The starting design was a 126-residue nanobody (VHH), modelled with all three CDRs and part of its framework against the helices and loops of a DUF2795 domain-containing protein from Gammaproteobacteria. Every structure and binding effect described here was computed, and none was measured.

Target sequence (possibly one domain of the protein): MTQGIGGKSPATITPYLKGIDFPANREMLVDQARGNGADSSVIETIGKLPDKDYENMADVMACYSET

Starting nanobody sequence: QVQLQESGGGLVQAGGSLTLSCAVSGLTGSIEMMGWFRQAPGKEREFVAAILWIDGDTYYTDSVKGRFTISRDNAKNTVFLQMNSLKPEDTAVYYCAALLLRRDPSSGELVAKLYWGQGTQVTVSS

A model of the two together, with the target as the first chain:
Amino acid sequence: MTQGIGGKSPATITPYLKGIDFPANREMLVDQARGNGADSSVIETIGKLPDKDYENMADVMACYSET
Amino acid sequence: QVQLQESGGGLVQAGGSLTLSCAVSGLTGSIEMMGWFRQAPGKEREFVAAILWIDGDTYYTDSVKGRFTISRDNAKNTVFLQMNSLKPEDTAVYYCAALLLRRDPSSGELVAKLYWGQGTQVTVSS
């Protein structure tokens, strides 16, 4: 039982995308994060990504350059 | 004030090796990922390599696989790019990038931002 940290996830994104199969679109990234236990703030942050096909994790993360 | 300090660029003969490093200072959140991009004259900036900070998983563009190795030192907030078997087509300005994540204390919102270094020139002579 590791539920001792408030009601908020740690300030991180990439561990919640572990196991994703690329290429992946935004919906697949969101679904993966939900399956890995991401809370609404992490899901929202992923949901701000452009809806396109991503080829790898670096491709995903580079899209945050303007946010 | 988050700053990325790159070092290690220079002129090297084809077939040679070079190590780039980049340190993050002024960190106000957590590092999600660090990486390297490069831009040759007249070309778009392109992805070279990245490392996920927590797990250490690495990603490379196809043209550098087997020649370049990205690594990190968590304690020093520093990323490295070991470049071996360099070719003239590797000539470019190399930019360090760091994706940082913090929680805005006033809104509680999660803020992700990619920070860039100023670039270091790598020139490979034939």

Numbering ran sequentially along each chain, without an antibody scheme. In the binder's CDR1, Glu32 hydrogen-bonded to the target's Thr12 to Thr14 segment, while CDR2 lay over target Thr14, Pro15 and Met57. CDR3 reached from target Ala11 to Ser41 and Lys48, and also covered the helix carrying Met61 and Tyr64. Each variant was made from, and compared with, the best design up to that point, called the parent sequence.

The L52E swap in CDR2 increased predicted affinity. Leu52 had rested against target Thr14, and Glu52 kept that contact while adding a salt bridge to target Lys18. Binder Asp55 also met Lys18, and framework Phe37 reached target Ala62. Placing an acid near the lysine plausibly helped, and L52E entered the parent sequence.

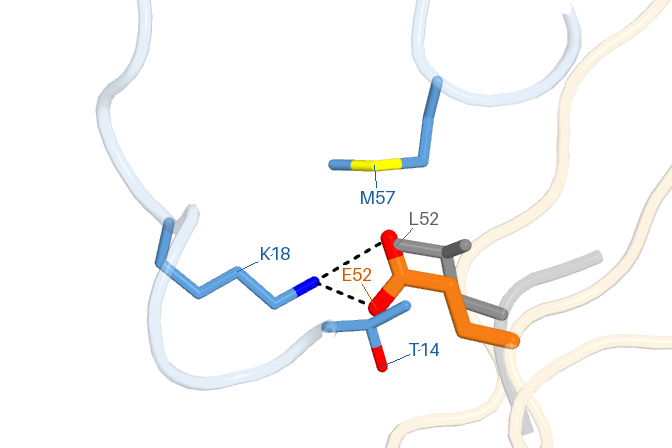
L52E, with the old side chain in gray, the new one in orange and target Thr14, Lys18 and Met57 in blue. Each close-up shows one of several predicted models, with close polar atoms joined by dashes; the text goes by what most predictions agree on, which may be fewer bonds.

E32L in CDR1 gave a far poorer predicted binder. Glu32 had hydrogen-bonded to target Thr12 and Thr14 and to the backbone of Ile13 and Thr14, whereas the leucine variant could not be placed reliably. A carboxylate suits the exposed backbone NH groups at the start of a helix, and a leucine side chain cannot accept their hydrogen bonds.

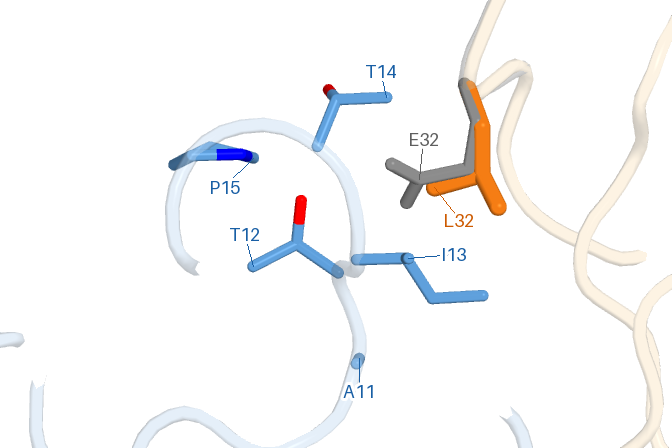
E32L, laid onto the parent's pose beside target Thr12, Ile13 and Thr14.

With Y59N in CDR2, predicted affinity decreased sharply. Tyr59 had packed against target Met57, and with asparagine there was no dependable binding mode. Losing the ring's contact with methionine may have been more than this particular parent sequence could absorb.

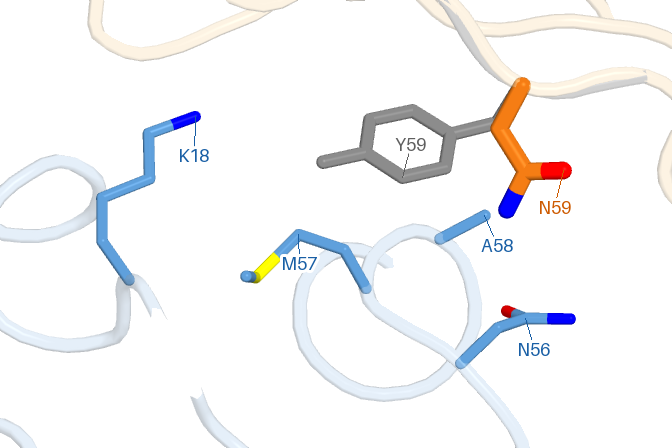
Y59N, superimposed on the parent's pose near target Asn56, Met57 and Ala58.

The E32N variant was a much poorer predicted binder. In place of the hydrogen-bonded fit of Glu32 against target Thr12 to Thr14, it had no trustworthy position on the target. Asparagine can form hydrogen bonds but is shorter and neutral, which suggested that this site needed the reach or charge of glutamate as well as its polarity.

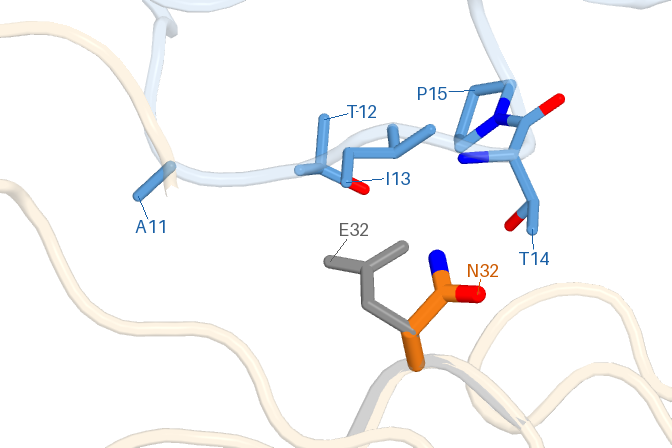
E32N, overlaid on the parent's pose along target Ala11 to Pro15.

L110A in CDR3 caused a large decrease in predicted affinity. Leu110 had sat against target Ala11, Ser41 and Val42, with a backbone hydrogen bond to Thr45. The alanine variant's placement was uncertain, perhaps because a methyl group was too small to bridge the target's loop and helix.

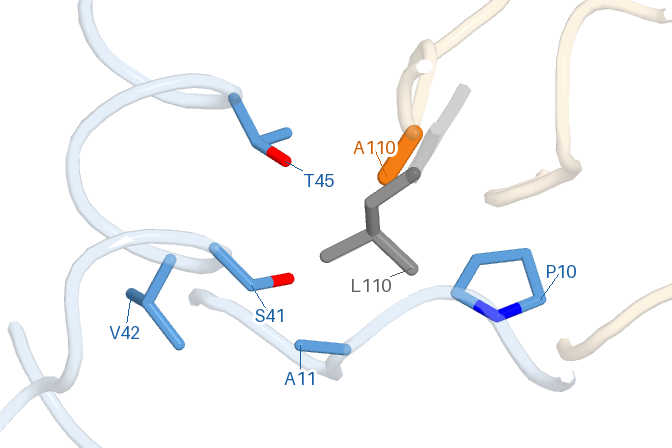
L110A among target Ala11, Ser41, Val42 and Thr45.

L110W, at the same position, decreased predicted affinity. Trp110 gave up the leucine's contacts, instead lying against target Ser9 and Pro10 and hydrogen-bonding to the backbone of Gly7. Binder Asp55 also lost touch with target Lys18. The indole seemed too bulky for the leucine's site, and its new loop contacts apparently did not compensate.

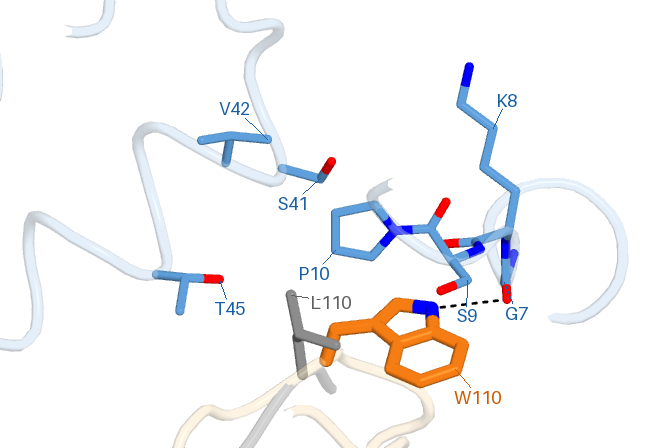
L110W with target Gly7 to Pro10, Ser41, Val42 and Thr45.

The CDR3 swap L99K made a far poorer predicted binder. Leu99 had been tucked against target Met61 and Tyr64, and no convincing complex emerged with lysine. The likely cost was burying a positive charge against a largely nonpolar surface.

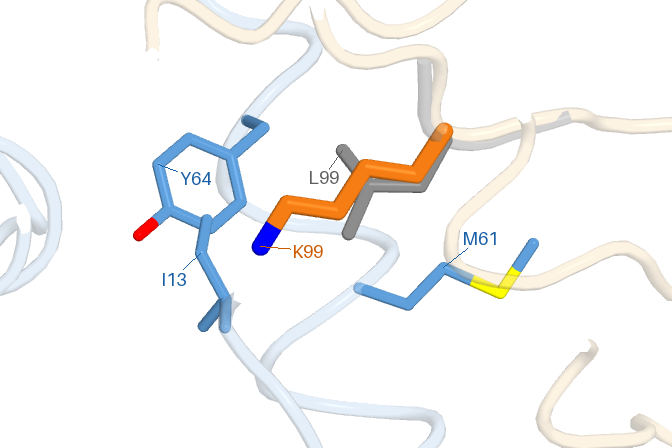
L99K, laid onto the parent's pose next to target Ile13, Met61 and Tyr64.

For G35L in CDR1, predicted affinity decreased steeply. Gly35 had only grazed target Met61, and the variant's orientation on the target was unresolved. That light contact did not necessarily mean there was room to fill, since leucine may have crowded the target or neighbouring binder side chains.

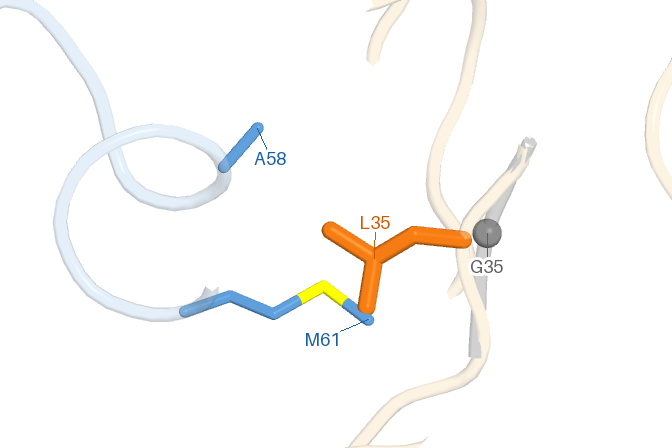
G35L, superimposed on the parent's pose near target Ala58 and Met61.

S30L and E109D, made together, gave a poorer predicted binder. Ser30 had brushed target Ala11, and Leu30 made similarly faint contact with Pro10 and Ala11. Glu109 had formed a salt bridge with target Lys48, despite lying near the like charge of Glu44, while the shorter Asp109 held no consistent contact. The lost bridge was a plausible cause, but neither swap was tested alone, and the pair was dropped.

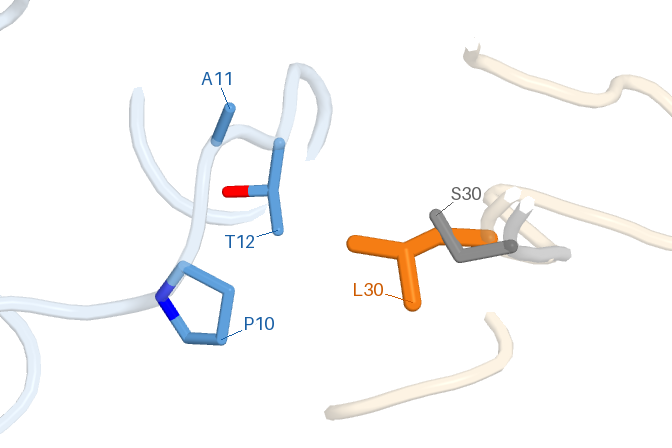
S30L beside target Pro10, Ala11 and Thr12.

With A112L in CDR3, predicted affinity increased. Ala112 had touched only target Tyr64, whereas Leu112 spanned Tyr64 and Thr45, probably filling space between their two helices. Framework Trp116 gained contact with target Ser65, and binder Glu109 no longer sat close to target Glu44, although binder Met33 lost a contact with target Thr14. A112L joined L52E in the parent sequence.

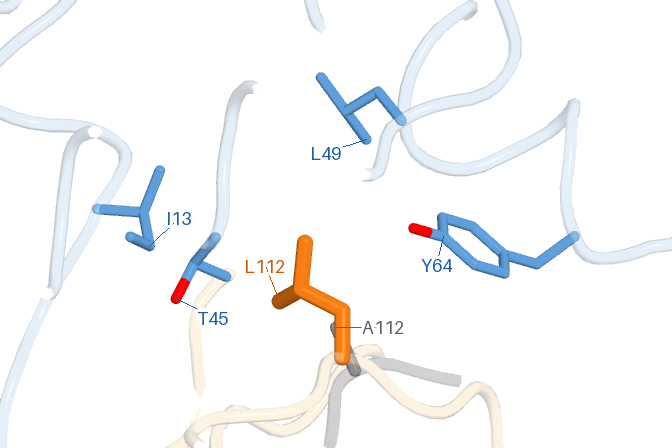
A112L among target Ile13, Thr45, Leu49 and Tyr64.

E32Y decreased predicted affinity by a wide margin. The Glu32 network with target Thr12, Ile13 and Thr14 gave way to a complex too uncertain to interpret. As with leucine and asparagine, the result pointed to a need for a well-placed carboxylate, which a bulky neutral phenol could not supply.

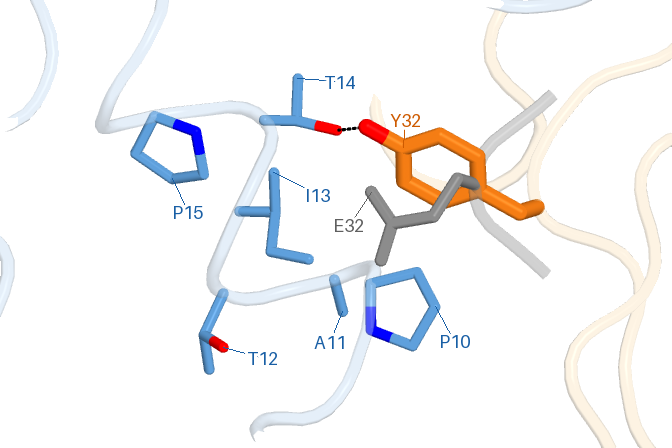
E32Y alongside target Pro10 to Pro15.

The M33F variant, in CDR1, was a much poorer predicted binder. Met33 had packed against target Met57 and Met61. Phe33 kept both and added Thr14, while framework Phe37 lost target Ala62. These contacts did not explain so large a decrease, though a rigid ring may have fitted less comfortably than flexible methionine.

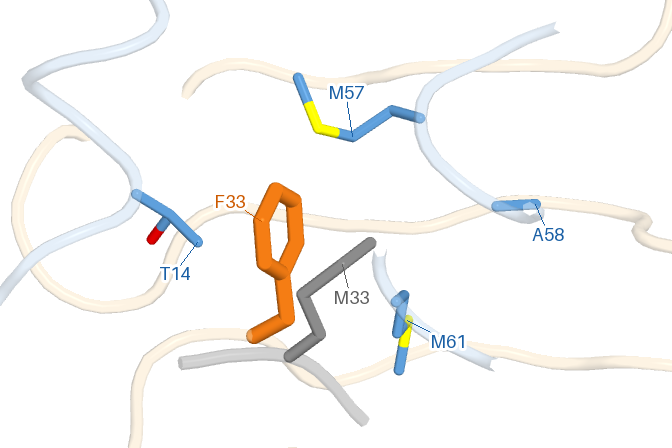
M33F with target Thr14, Met57, Ala58 and Met61.

L114M in CDR3 produced a better predicted binder. Met114 lay against target Met61, Tyr64 and Ser65, just as Leu114 had, and framework Phe37 lost its contact with target Ala62. No new partner accounted for the gain, but the unbranched side chain may have followed the helix surface more closely. The swap was carried forward with L52E and A112L.

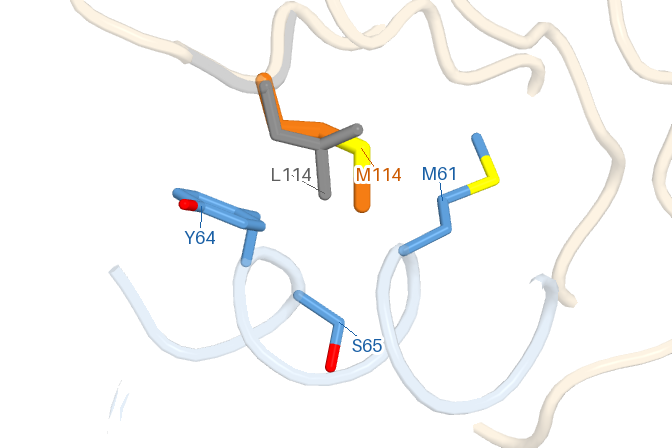
L114M against target Met61, Tyr64 and Ser65.

E52M brought a large decrease in predicted affinity. In this parent sequence, Glu52 rested on target Met57 and no longer showed the Lys18 salt bridge. Met52 touched both Met57 and Thr14, and binder Leu112 gained target Ile13, but binder Ile54 and Leu110 lost target Pro15 and Ala11, respectively. The added packing may have come at the expense of the surrounding fit.

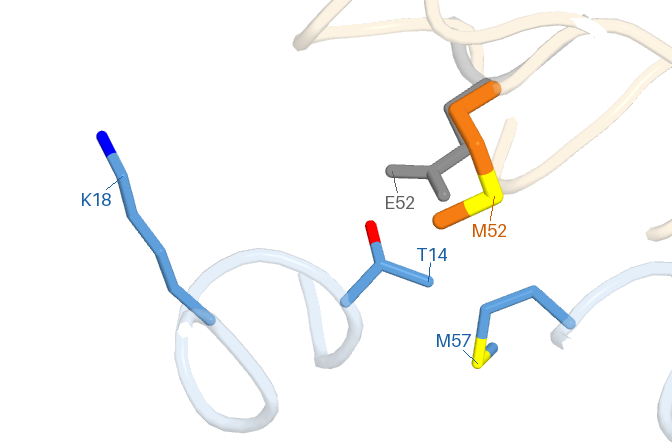
E52M near target Thr14, Lys18 and Met57.

E52L, which restored the starting residue, gave a poorer predicted binder. Leu52 contacted target Met57 as Glu52 had, while binder Phe37 gained target Met61 and binder Leu112 gained target Ile13, so lost packing was not the explanation. Glutamate had now outperformed both nonpolar residues, possibly because its charge suited the neighbourhood of Lys18 even without a persistent salt bridge.

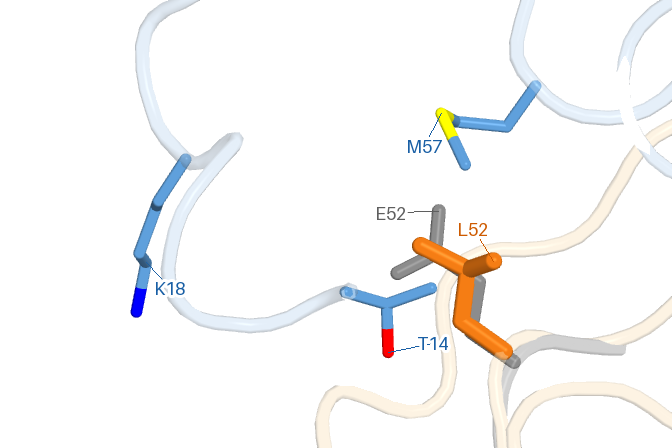
E52L with target Thr14, Lys18 and Met57.

V111G in CDR3 left predicted affinity essentially unchanged. Val111 had only skimmed target Thr45 and Lys48, and Gly111 stayed in faint contact with Thr45. The side chain appeared to contribute little, and the parent sequence kept its valine.

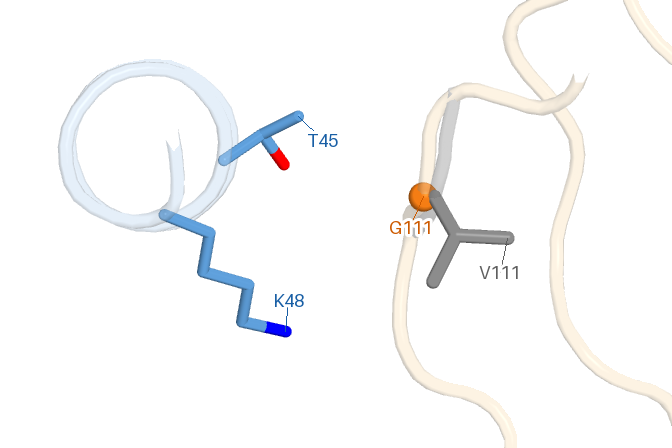
V111G beside target Thr45 and Lys48.

S30L and Y59N, made together, increased predicted affinity. Leu30 traded a hydrogen bond from serine to the backbone of target Ala11 for packing against Ala11 and Thr12. Asn59 kept the tyrosine's contacts with target Asn56 and Ala58 but lost Met57. Elsewhere, binder Glu32 gained packing with target Thr14, binder Leu110 gained target Pro10 and a backbone hydrogen bond to Lys48, and binder Leu101 came away from target Ala11 to Ile13.

Both swaps had appeared in poorer predicted binders earlier, before A112L and L114M were present. Their effects therefore seemed to depend on the surrounding sequence, and neither could be credited alone. Both were kept.

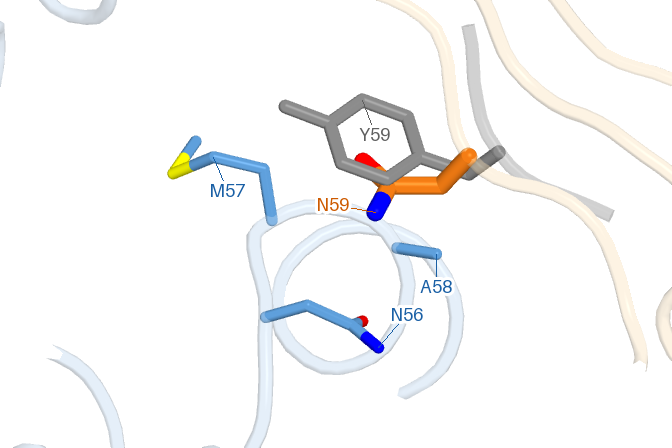
Y59N next to target Asn56, Met57 and Ala58.

The reversion L112A made a far poorer predicted binder. Leu112 had linked target Thr45 and Tyr64, and without it the nanobody had no well-defined placement. This agreed with the earlier gain from A112L. Because the first designs had tolerated alanine, the interface may also have grown more dependent on the leucine.

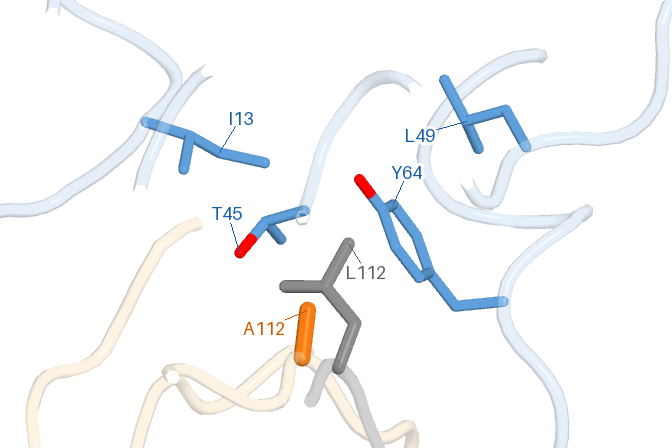
L112A, overlaid on the parent's pose among target Ile13, Thr45, Leu49 and Tyr64.

The best design overall carried S30L, L52E, Y59N, A112L and L114M. It was a far better predicted binder than the starting nanobody, and its interface was modelled with confidence.

Final nanobody sequence: QVQLQESGGGLVQAGGSLTLSCAVSGLTGLIEMMGWFRQAPGKEREFVAAIEWIDGDTNYTDSVKGRFTISRDNAKNTVFLQMNSLKPEDTAVYYCAALLLRRDPSSGELVLKMYWGQGTQVTVSS

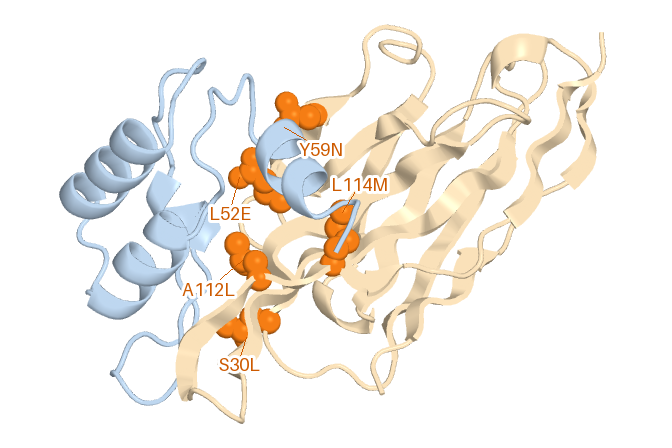
The whole final complex, with the target in pale blue, the binder in pale orange and the side chains that differ from the start as orange spheres.

Taken together, the predictions favored a polar anchor surrounded by closely fitted nonpolar side chains. The anchor was binder Glu32, hydrogen-bonded at the start of the target helix at Ile13 and Thr14. Target Met57, Met61 and Tyr64 were best covered by medium-sized hydrophobic residues, namely binder Met33, Leu99, Leu112 and Met114, with Leu112 also reaching target Thr45. Binder position 110 favored leucine over both a smaller and a larger side chain, and position 52 favored glutamate over leucine and methionine. Support for binder Glu109, paired with target Lys48, and for the Leu30 and Asn59 combination was less direct because it came from double swaps, while position 111 tolerated losing its side chain.

The changes to avoid, by these predictions, were removing the carboxylate at binder position 32 or 52, putting lysine at 99, trimming 110 or 112 to alanine, adding bulk at Gly35, and placing an aromatic ring at 33 or 110.